# Reading a nanobody interface, substitution by substitution

The starting design is a nanobody modelled against a bacterial protein containing a phosphotyrosine protein phosphatase I domain, where it sits mostly on loops.

Target: MNLMLNGLTNSKDTFSIQSRWFSQGGYFPPFLIFMNALFICSRNQWRSPTAETVFRRYPNVQARSAGTSPNARHTVSINDIAWADKIFVMEQKHKSRLQAQFPRALQYKEMIVLDIPDDYRYMDEELIEILKESVEPYLSR

Starting design: QVQLQESGGGLVQAGGSLRLSCAASGSISSNYSFTWYRQAPGKQREWVATMYPGDIPLYASSVEGRFTLSRDNAKNTVYLQMNSLKPEDTAVYYCNLRSPGDDYWGQGTQVTVSS

The predicted pose of the binder on its target:
């Protein structure tokens, strides 16, 4: 049984996305629900772009990544926060930085701390396995 | 030690196309990424697209589907093909080369999209 995105059951976008992509009566799983997952590290260079690339391949997941640093490849914005259903941060310090910058926008957002250190390059095989193990349980809840 | 040269900017009508080039001189390892940024007058610098090692591109949502990255490894050059251009794409476009410990910038190339 595929992971179900229970956090998206209240979203009109979930039903619209299913209708848009699978409206022609082909063979489609009846329970695909999109989740908007936002992945955060400091510079948005290695860890969070890897997560974005990995999880955007999942049929129920739309993925973006950003960084907390002003010098990040893509610095996180209020629009990114608003778009996200769940926010995955690589370390506790990233959660703290987001809460300091966006306290109201994050008041009702689920943030998960993955505890993945800055030891990996883009698409490192060990990083990919850690990300799958750490993130997949949350993609059905 | 590495120098980046952007080219290909100019004036184009809305709906038109331009191709930007970013050529890197010097010795560049295979672990770098090329990023395009743009900055319009009075606005903050905006991320546009990144080409990672292994030719894996990522795009900002504002340009996805209209802009395409490609690379010529023999020339150490990355291209940004910009189609269906809009006036809001008007900006100076900057190329950035980044790896652990390295952060190089070009001087920028102006793109102006008229209505």
């Amino acid at each position: 049984m595929n992971l179900m995105l229970n956090g998206l059951t209240n979203s009109k976008d979930t039903f619209s996305i299913q209708s848009r992509w699978f409206s022609q009566g082909g063979y489609f799983p009846p329970f695909l629900i999109f989740m908007n997952a936002l992945f955060i590290c400091s510079r948005n260079q290695w860890r969070s772009p890897t997560a974005e690339t990995v999880f955007r391949r999942y049929p129920n997941v739309q993925a973006r990544s950003a960084g907390t640093s002003p010098n990040a490849r893509h610095t996180v914005s209020i629009n990114d926060i608003a778009w996200a259903d769940k926010i995955f941060v690589m370390e506790q310090k990233h959660k703290s930085r987001l809460q300091a910058q966006f306290p109201r926008a994050l008041q009702y957002k689920e943030m998960i701390v993955l505890d993945i250190p800055d030891d990996y390059r883009y698409m490192d095989e060990e990083l990919i396995e850690i990300l799958k193990e750490s993130v997949e349980p949350y993609l059905s809840r | 030690q590495v120098q980046l040269q952007e080219s290909g900017g100019g004036l184009v009508q809305a709906g038109g196309s331009l191709r930007l080039s970013c050529a890197a001189s010097g010795s560049i390892s295979s672990n770098y990424s090329f990023t395009w940024y743009r900055q319009a007058p009075g606005k903050q610098r905006e991320w546009v697209a990144t080409m990672y090692p292994g030719d894996i591109p990522l795009y900002a949502s504002s340009v996805e589907g209209r802009f395409t990255l490609s690379r010529d490894n023999a020339k150490n050059t990355v291209y940004l093909q910009m189609n269906s251009l809009k006036p809001e794409d008007t900006a100076v476009y900057y190329c950035n080369l980044r790896s652990p410990g390295d952060d190089y910038w070009g001087q920028g190339t102006q793109v102006t999209v008229s209505s």

Numbering is sequential along each chain, with no antibody scheme applied. The binder's CDR1 and CDR3 meet the target's Gln45, Trp46 and Arg121. Its CDR2 spans a patch including target Pro49, Arg73 and Tyr122, while framework residues Tyr37 and Trp47 also lie against Arg73.

All structures and binding outcomes here are computational estimates, and none has been measured. Each variant is built on, and compared with, the incumbent: the best design so far.

## 1. R98T

Q: Binder Arg98, in CDR3, packs against target Gln45. Would the R98T variant outcompete the incumbent?

A: No, it is predicted to lose. No reliable pose emerges; threonine may be too short to cover Gln45.

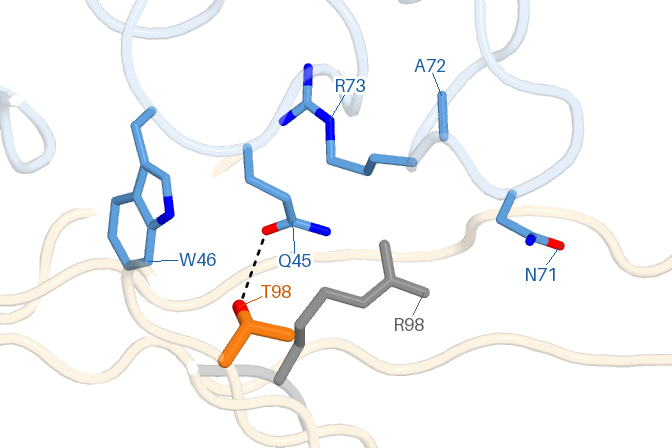
R98T near target Gln45, Trp46 and Arg73, with the old side chain gray, the new one orange and target residues blue. Here and below, any dashes link polar atoms that lie close in one sampled model; only those that persist from model to model count as bonds in the text.

## 2. F34W/S99N

Q: Binder Phe34, in CDR1, has no consistent target contact, and Ser99, in CDR3, grazes target Trp46. Can F34W/S99N be regarded as beneficial?

A: No, it is computed to be detrimental, and its placement is uncertain. The sparse original contacts explain little, and neither substitution is isolated.

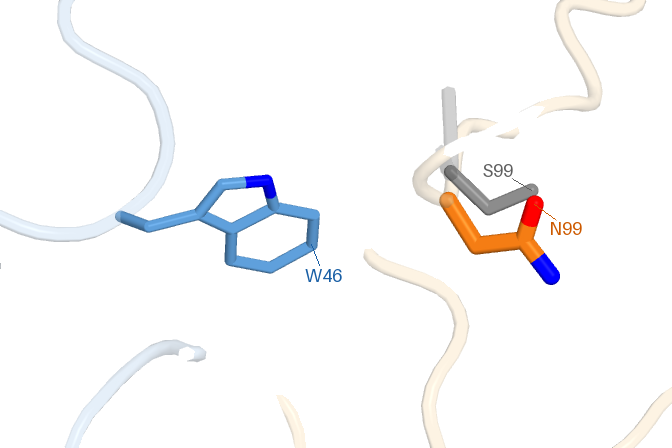
S99N beside target Trp46.

## 3. S33D

Q: Binder Ser33, in CDR1, hydrogen-bonds to target Gln45. Should we expect S33D to boost binding?

A: No, expect a steep decline, with no dependable pose. Aspartate can accept hydrogen bonds, but its charge may be poorly accommodated in this incumbent's surroundings.

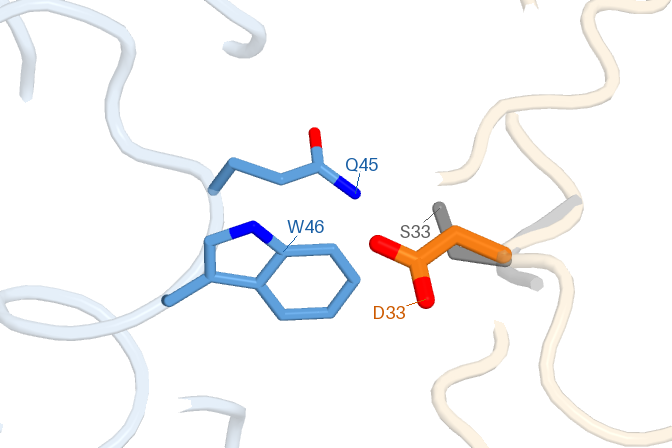
S33D overlaid on the earlier pose, with target Gln45 and Trp46.

## 4. T50G

Q: Binder Thr50, in CDR2, rests against target Arg73. Is T50G affinity-enhancing, affinity-reducing or neutral?

A: Strongly affinity-reducing, by prediction. The variant cannot be placed with confidence. Glycine removes the side chain and loosens the backbone, which could weaken support for Arg73.

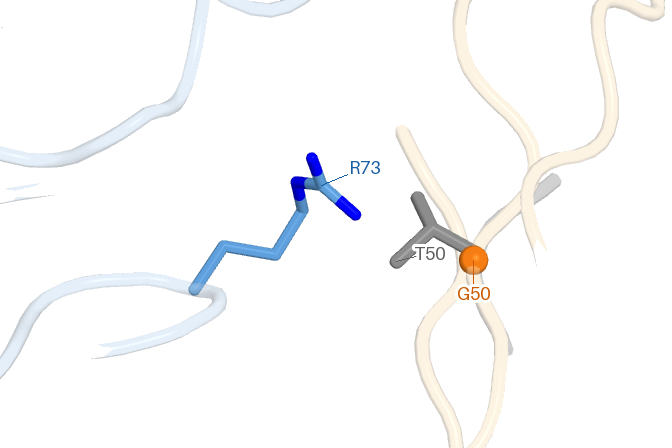
T50G overlaid on the earlier pose, with target Arg73.

## 5. T35E/P100M

Q: Binder Thr35, in CDR1, brushes target Arg73; Pro100, in CDR3, packs against target Trp46 and Arg121. If the incumbent acquires T35E/P100M, which way does binding move?

A: Downward, the model suggests, and the pose is unresolved. Losing proline's rigid ring or introducing a charge could each be responsible.

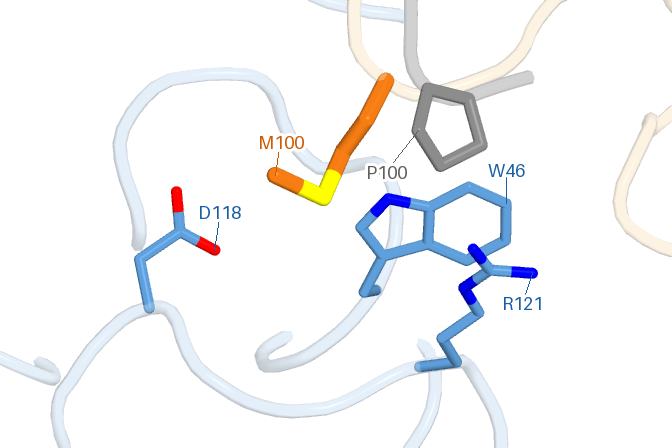
P100M overlaid on the earlier pose, with target Trp46 and Arg121.

## 6. T35V

Q: T35V replaces a hydroxyl with a methyl on binder Thr35, at the edge of target Arg73. Tighter, looser or the same?

A: Much looser, as computed, with no trustworthy pose. So faint a contact does not explain this. Valine has nearly the same shape, so the hydroxyl may matter, perhaps within the nanobody itself.

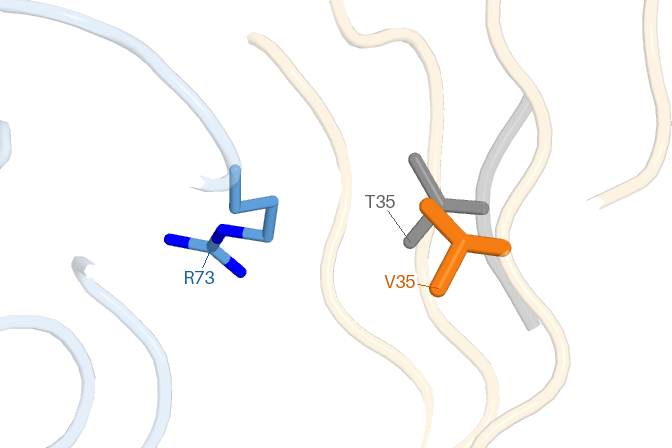
T35V beside target Arg73.

## 7. T35L/R98G

Q: Binder Thr35 skims target Arg73, and Arg98 lies against target Gln45. Would T35L/R98G outcompete the incumbent?

A: No, it is expected to lose, and its position is unclear. It gives up both the hydroxyl at 35 and the long side chain at 98; either loss could account for this.

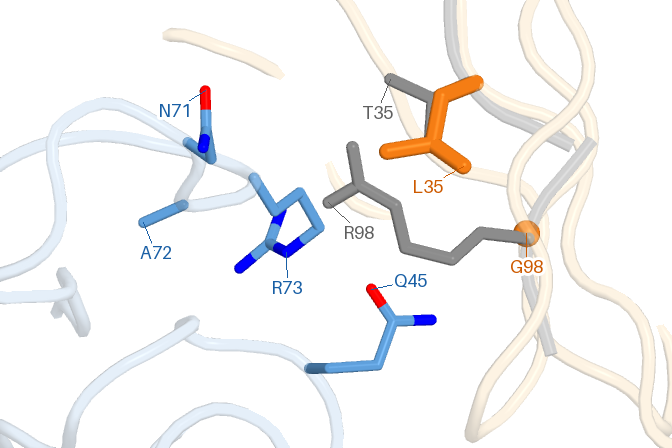
T35L/R98G overlaid on the earlier pose, with target Gln45 and Arg73.

## 8. Y52Q

Q: Binder Tyr52, in CDR2, hydrogen-bonds to target Arg73 and the Gln45 backbone, and packs against Trp46, Pro49, Arg73 and Tyr122. Is Y52Q beneficial?

A: No, it is predicted to be severely detrimental. No convincing pose appears. Glutamine can hydrogen-bond but probably cannot replace the ring's broad packing surface.

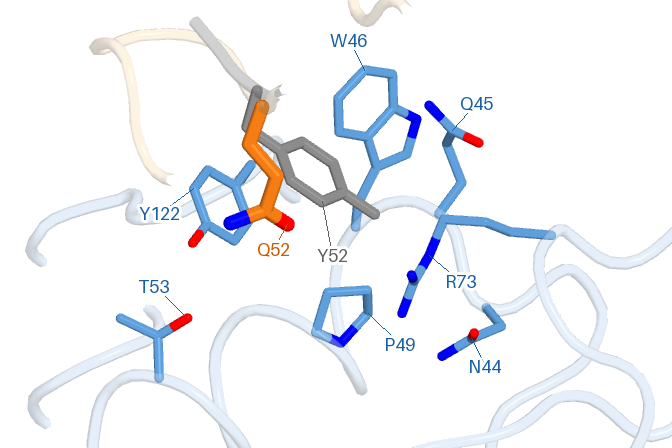
Y52Q overlaid on the earlier pose, with target Gln45, Trp46, Pro49, Arg73 and Tyr122.

## 9. L58P

Q: Binder Leu58, in CDR2, leans on target Glu52. Should we expect a boost from L58P?

A: No, expect a decline, with uncertain docking. Proline lacks a backbone NH and may distort this strand of the binder.

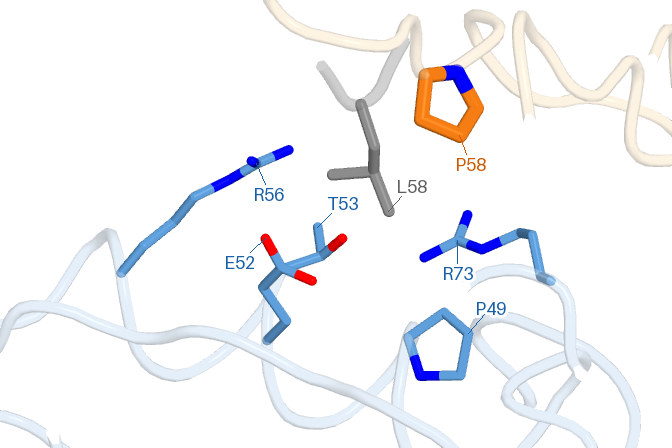
L58P near target Pro49, Glu52 and Arg73.

## 10. P53S

Q: Binder Pro53, in CDR2, only grazes target Tyr122. How would you categorise the effect of P53S on affinity?

A: Affinity-enhancing, by prediction, so P53S is carried forward. Ser53 has no consistent target contact, but the interface shifts. Binder Ser33 now packs against target Gln45, and Arg98 against target Arg43, despite their like charges.

Binder Tyr37 loses its hydrogen bond to the target's Arg73 backbone, Thr50 its packing on Arg73, and Trp47 its packing on target His74. The benefit seems indirect, perhaps from a freer CDR2 loop.

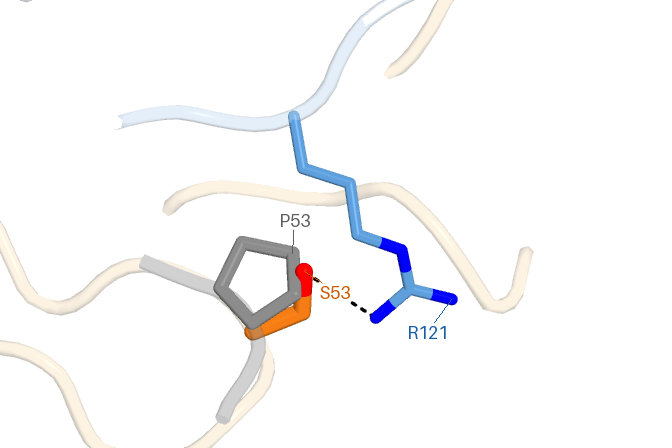
P53S near target Arg121, with the old binder overlaid on the new pose.

## 11. L58V

Q: Binder Leu58 now just brushes target Arg73 and Tyr122. With L58V, which way would binding move?

A: Upward, the model suggests, and L58V joins the incumbent. Val58 packs against target Tyr122, and binder Tyr52 gains a hydrogen bond to target Arg73, though Ser33 stops packing on target Gln45. Compact, strand-favoring valine may let CDR2 sit more snugly.

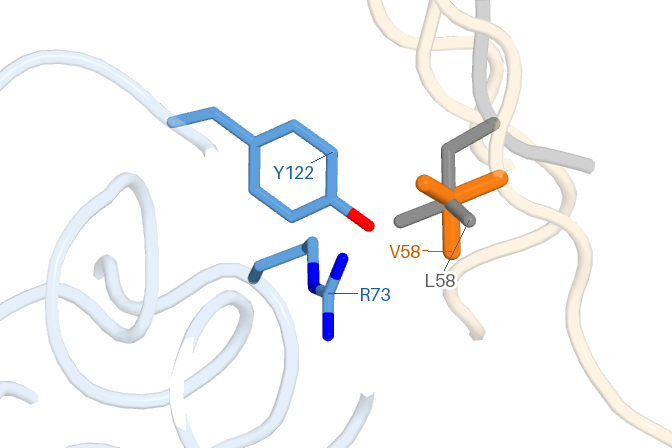
L58V with target Arg73 and Tyr122.

## 12. S99N

Q: Binder Ser99 lightly touches target Arg43 and Trp46. What is the verdict on S99N: tighter, looser or the same?

A: About the same, as computed, so the incumbent stays. Asn99 makes the same glancing contacts. This points toward F34W as the liability in variant 2, although the background has since changed.

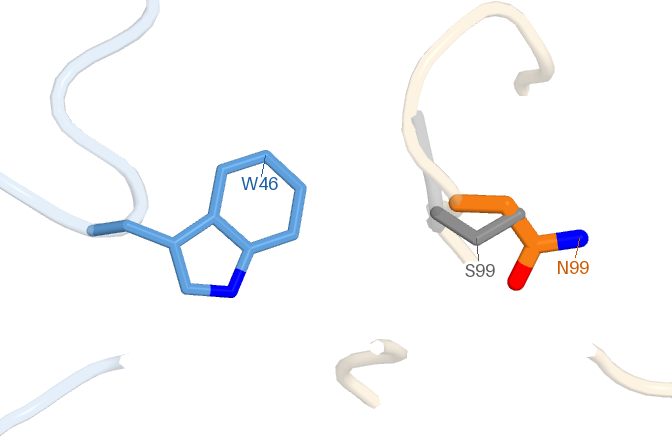
S99N beside target Trp46.

## 13. Y52F/V58N

Q: Binder Tyr52 hydrogen-bonds to target Arg73 and the Gln45 backbone, and packs against Gln45, Trp46 and Tyr122. Binder Val58 also meets Tyr122. Would Y52F/V58N outcompete the incumbent?

A: No, it is predicted to lose heavily, without a credible pose. Phenylalanine drops the hydroxyl, while asparagine makes a hydrophobic contact polar. Their effects cannot be separated.

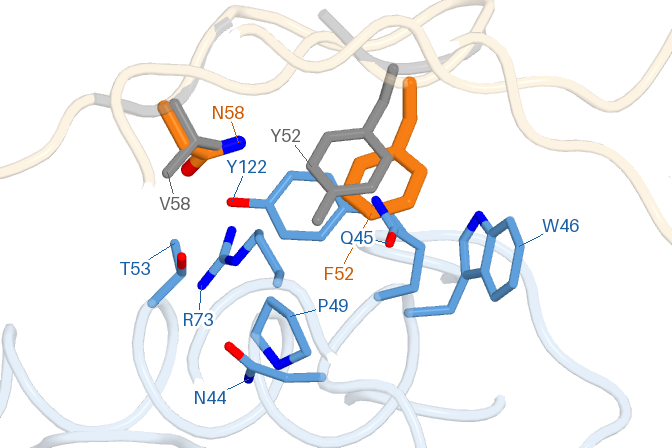
Y52F/V58N overlaid on the earlier pose, with target Gln45, Trp46, Arg73 and Tyr122.

## 14. Y52L

Q: Y52L puts an aliphatic side chain where binder Tyr52 bridges target Gln45, Trp46, Arg73 and Tyr122. Is that beneficial?

A: No, it is computed to be highly detrimental. The binder adopts a different pose, with Leu52 against target Ile78, Ala82 and Ala105. Hydrophobicity alone apparently cannot hold the original site.

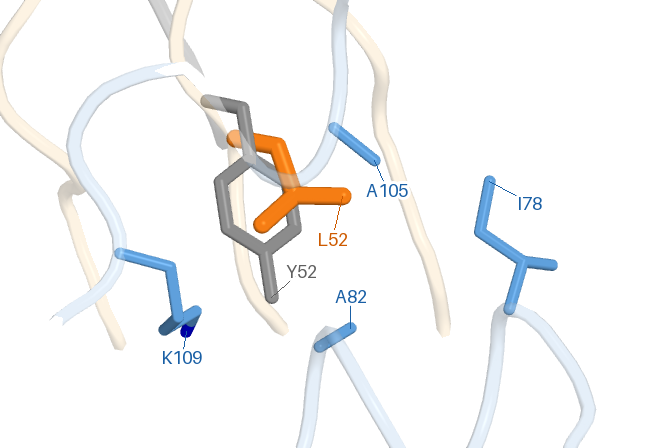
Y52L near target Ile78, Ala82 and Ala105, with the old binder overlaid on the new pose.

## 15. S33D/R98W

Q: Binder Ser33 hydrogen-bonds to target Gln45. Binder Arg98 packs against target Arg43, Gln45 and Trp46, hydrogen-bonds to Gln45 and the Asn71 backbone, and sits near Arg43's positive charge. Should we expect a boost from S33D/R98W?

A: Yes, a boost is predicted, and both substitutions are kept. Asp33 hydrogen-bonds to target Gln45 and Trp46. Trp98 gives up arginine's hydrogen bonds but retains its packing partners, plausibly without the repulsion from Arg43.

Neither substitution earns the credit alone. S33D fared badly in variant 3, so its value appears to depend on Trp98, the intervening CDR2 changes, or both.

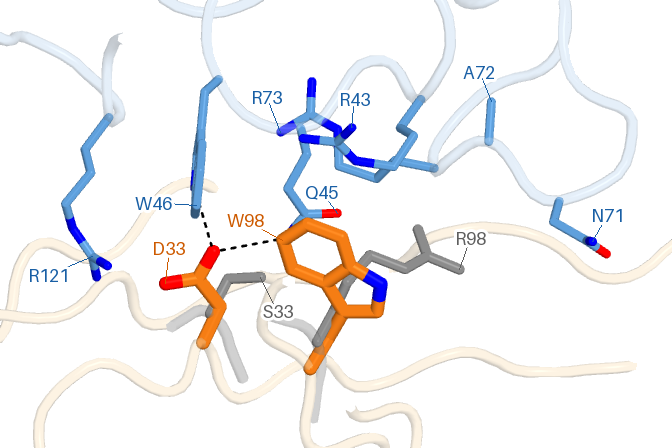
S33D/R98W with target Arg43, Gln45, Trp46 and Asn71.

## 16. Y52N

Q: Binder Tyr52 still contacts target Gln45, Trp46, Arg73 and Tyr122. Does Y52N enhance affinity, reduce it or leave it alone?

A: It sharply reduces predicted affinity, leaving no reliable pose. Asparagine is polar but probably too small to span these partners.

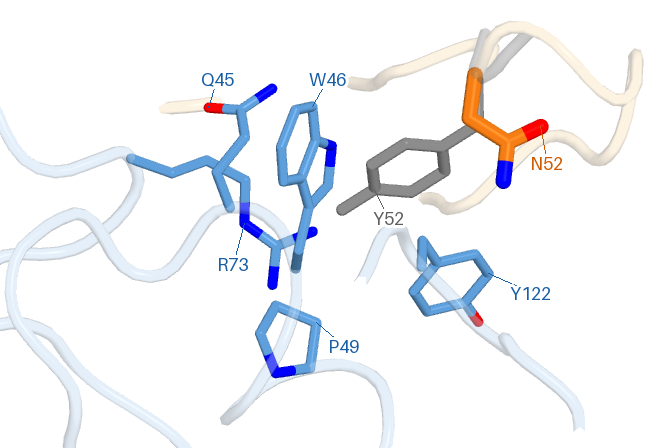
Y52N overlaid on the earlier pose, with target Gln45, Trp46, Arg73 and Tyr122.

## 17. Y52M/S53G

Q: Binder Tyr52 makes those same contacts, and Ser53 grazes target Arg121. Where would Y52M/S53G take binding?

A: Far downward in the model, with placement in doubt. Losing tyrosine is the likelier cause, given the single substitutions at 52, but glycine's flexibility may contribute.

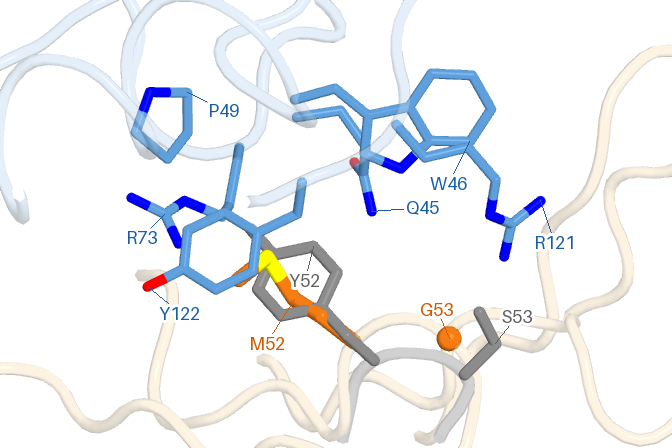
Y52M/S53G overlaid on the earlier pose, with target Gln45, Trp46, Arg121 and Tyr122.

## 18. T50F/S53L

Q: Binder Thr50 brushes target Gln45 and Arg73, and Ser53 brushes target Arg121. Is T50F/S53L tighter, looser or the same?

A: Much looser, by prediction, and no pose is dependable. Either bulky replacement could crowd the region around binder Tyr52.

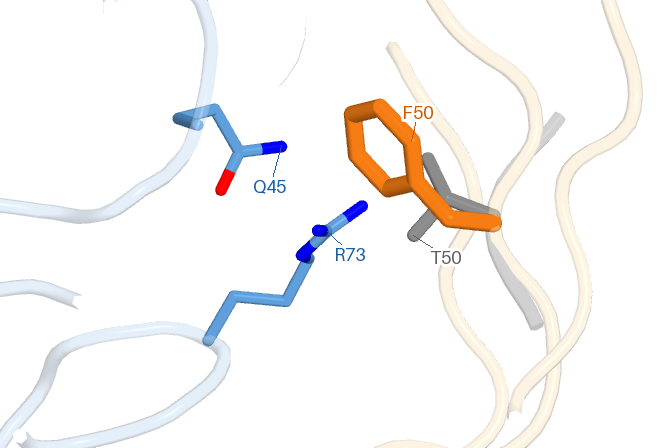
T50F overlaid on the earlier pose, with target Gln45 and Arg73.

## What this target wants

The best design carries S33D/P53S/L58V/R98W. It is predicted to bind far better than the start, with moderate confidence in its interface.

Final design: QVQLQESGGGLVQAGGSLRLSCAASGSISSNYDFTWYRQAPGKQREWVATMYSGDIPVYASSVEGRFTLSRDNAKNTVYLQMNSLKPEDTAVYYCNLWSPGDDYWGQGTQVTVSS

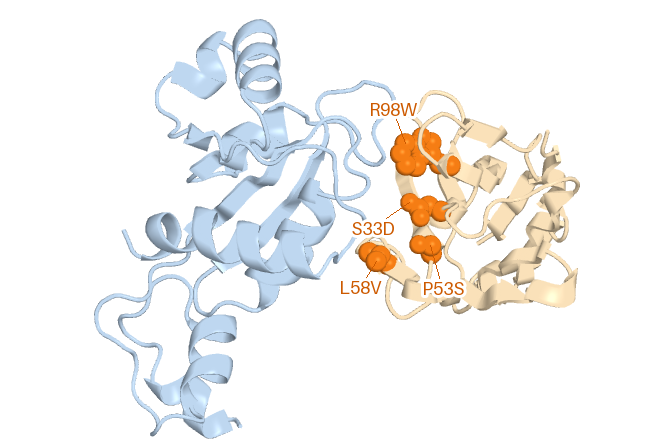
The final complex, with the target pale blue, the binder pale orange and side chains that differ from the start as orange spheres.

The predictions favor tyrosine at binder position 52, where it combines aromatic packing with hydrogen bonds to target Arg73 and the Gln45 backbone. They also favor a large side chain at 98, covering target Arg43, Gln45 and Trp46, best seen with Trp98 and Asp33 together. Serine suits 53, and compact, hydrophobic valine suits 58, joining Ile56 against target Tyr122.

Around this core, binder Tyr37 and Trp47 pack against target Arg73, and Pro100 against target Trp46. The backbone of binder Asn31 hydrogen-bonds to target Arg121, and binder Arg45 to the target's Ala72 backbone. Position 99 tolerates serine or asparagine.

The predictions argue against replacing Tyr52, shortening residue 98, putting proline at 58 or introducing Asp33 alone into the starting design. They also favor keeping Thr35 and Thr50, even though neither makes substantial contact with the target in the final design.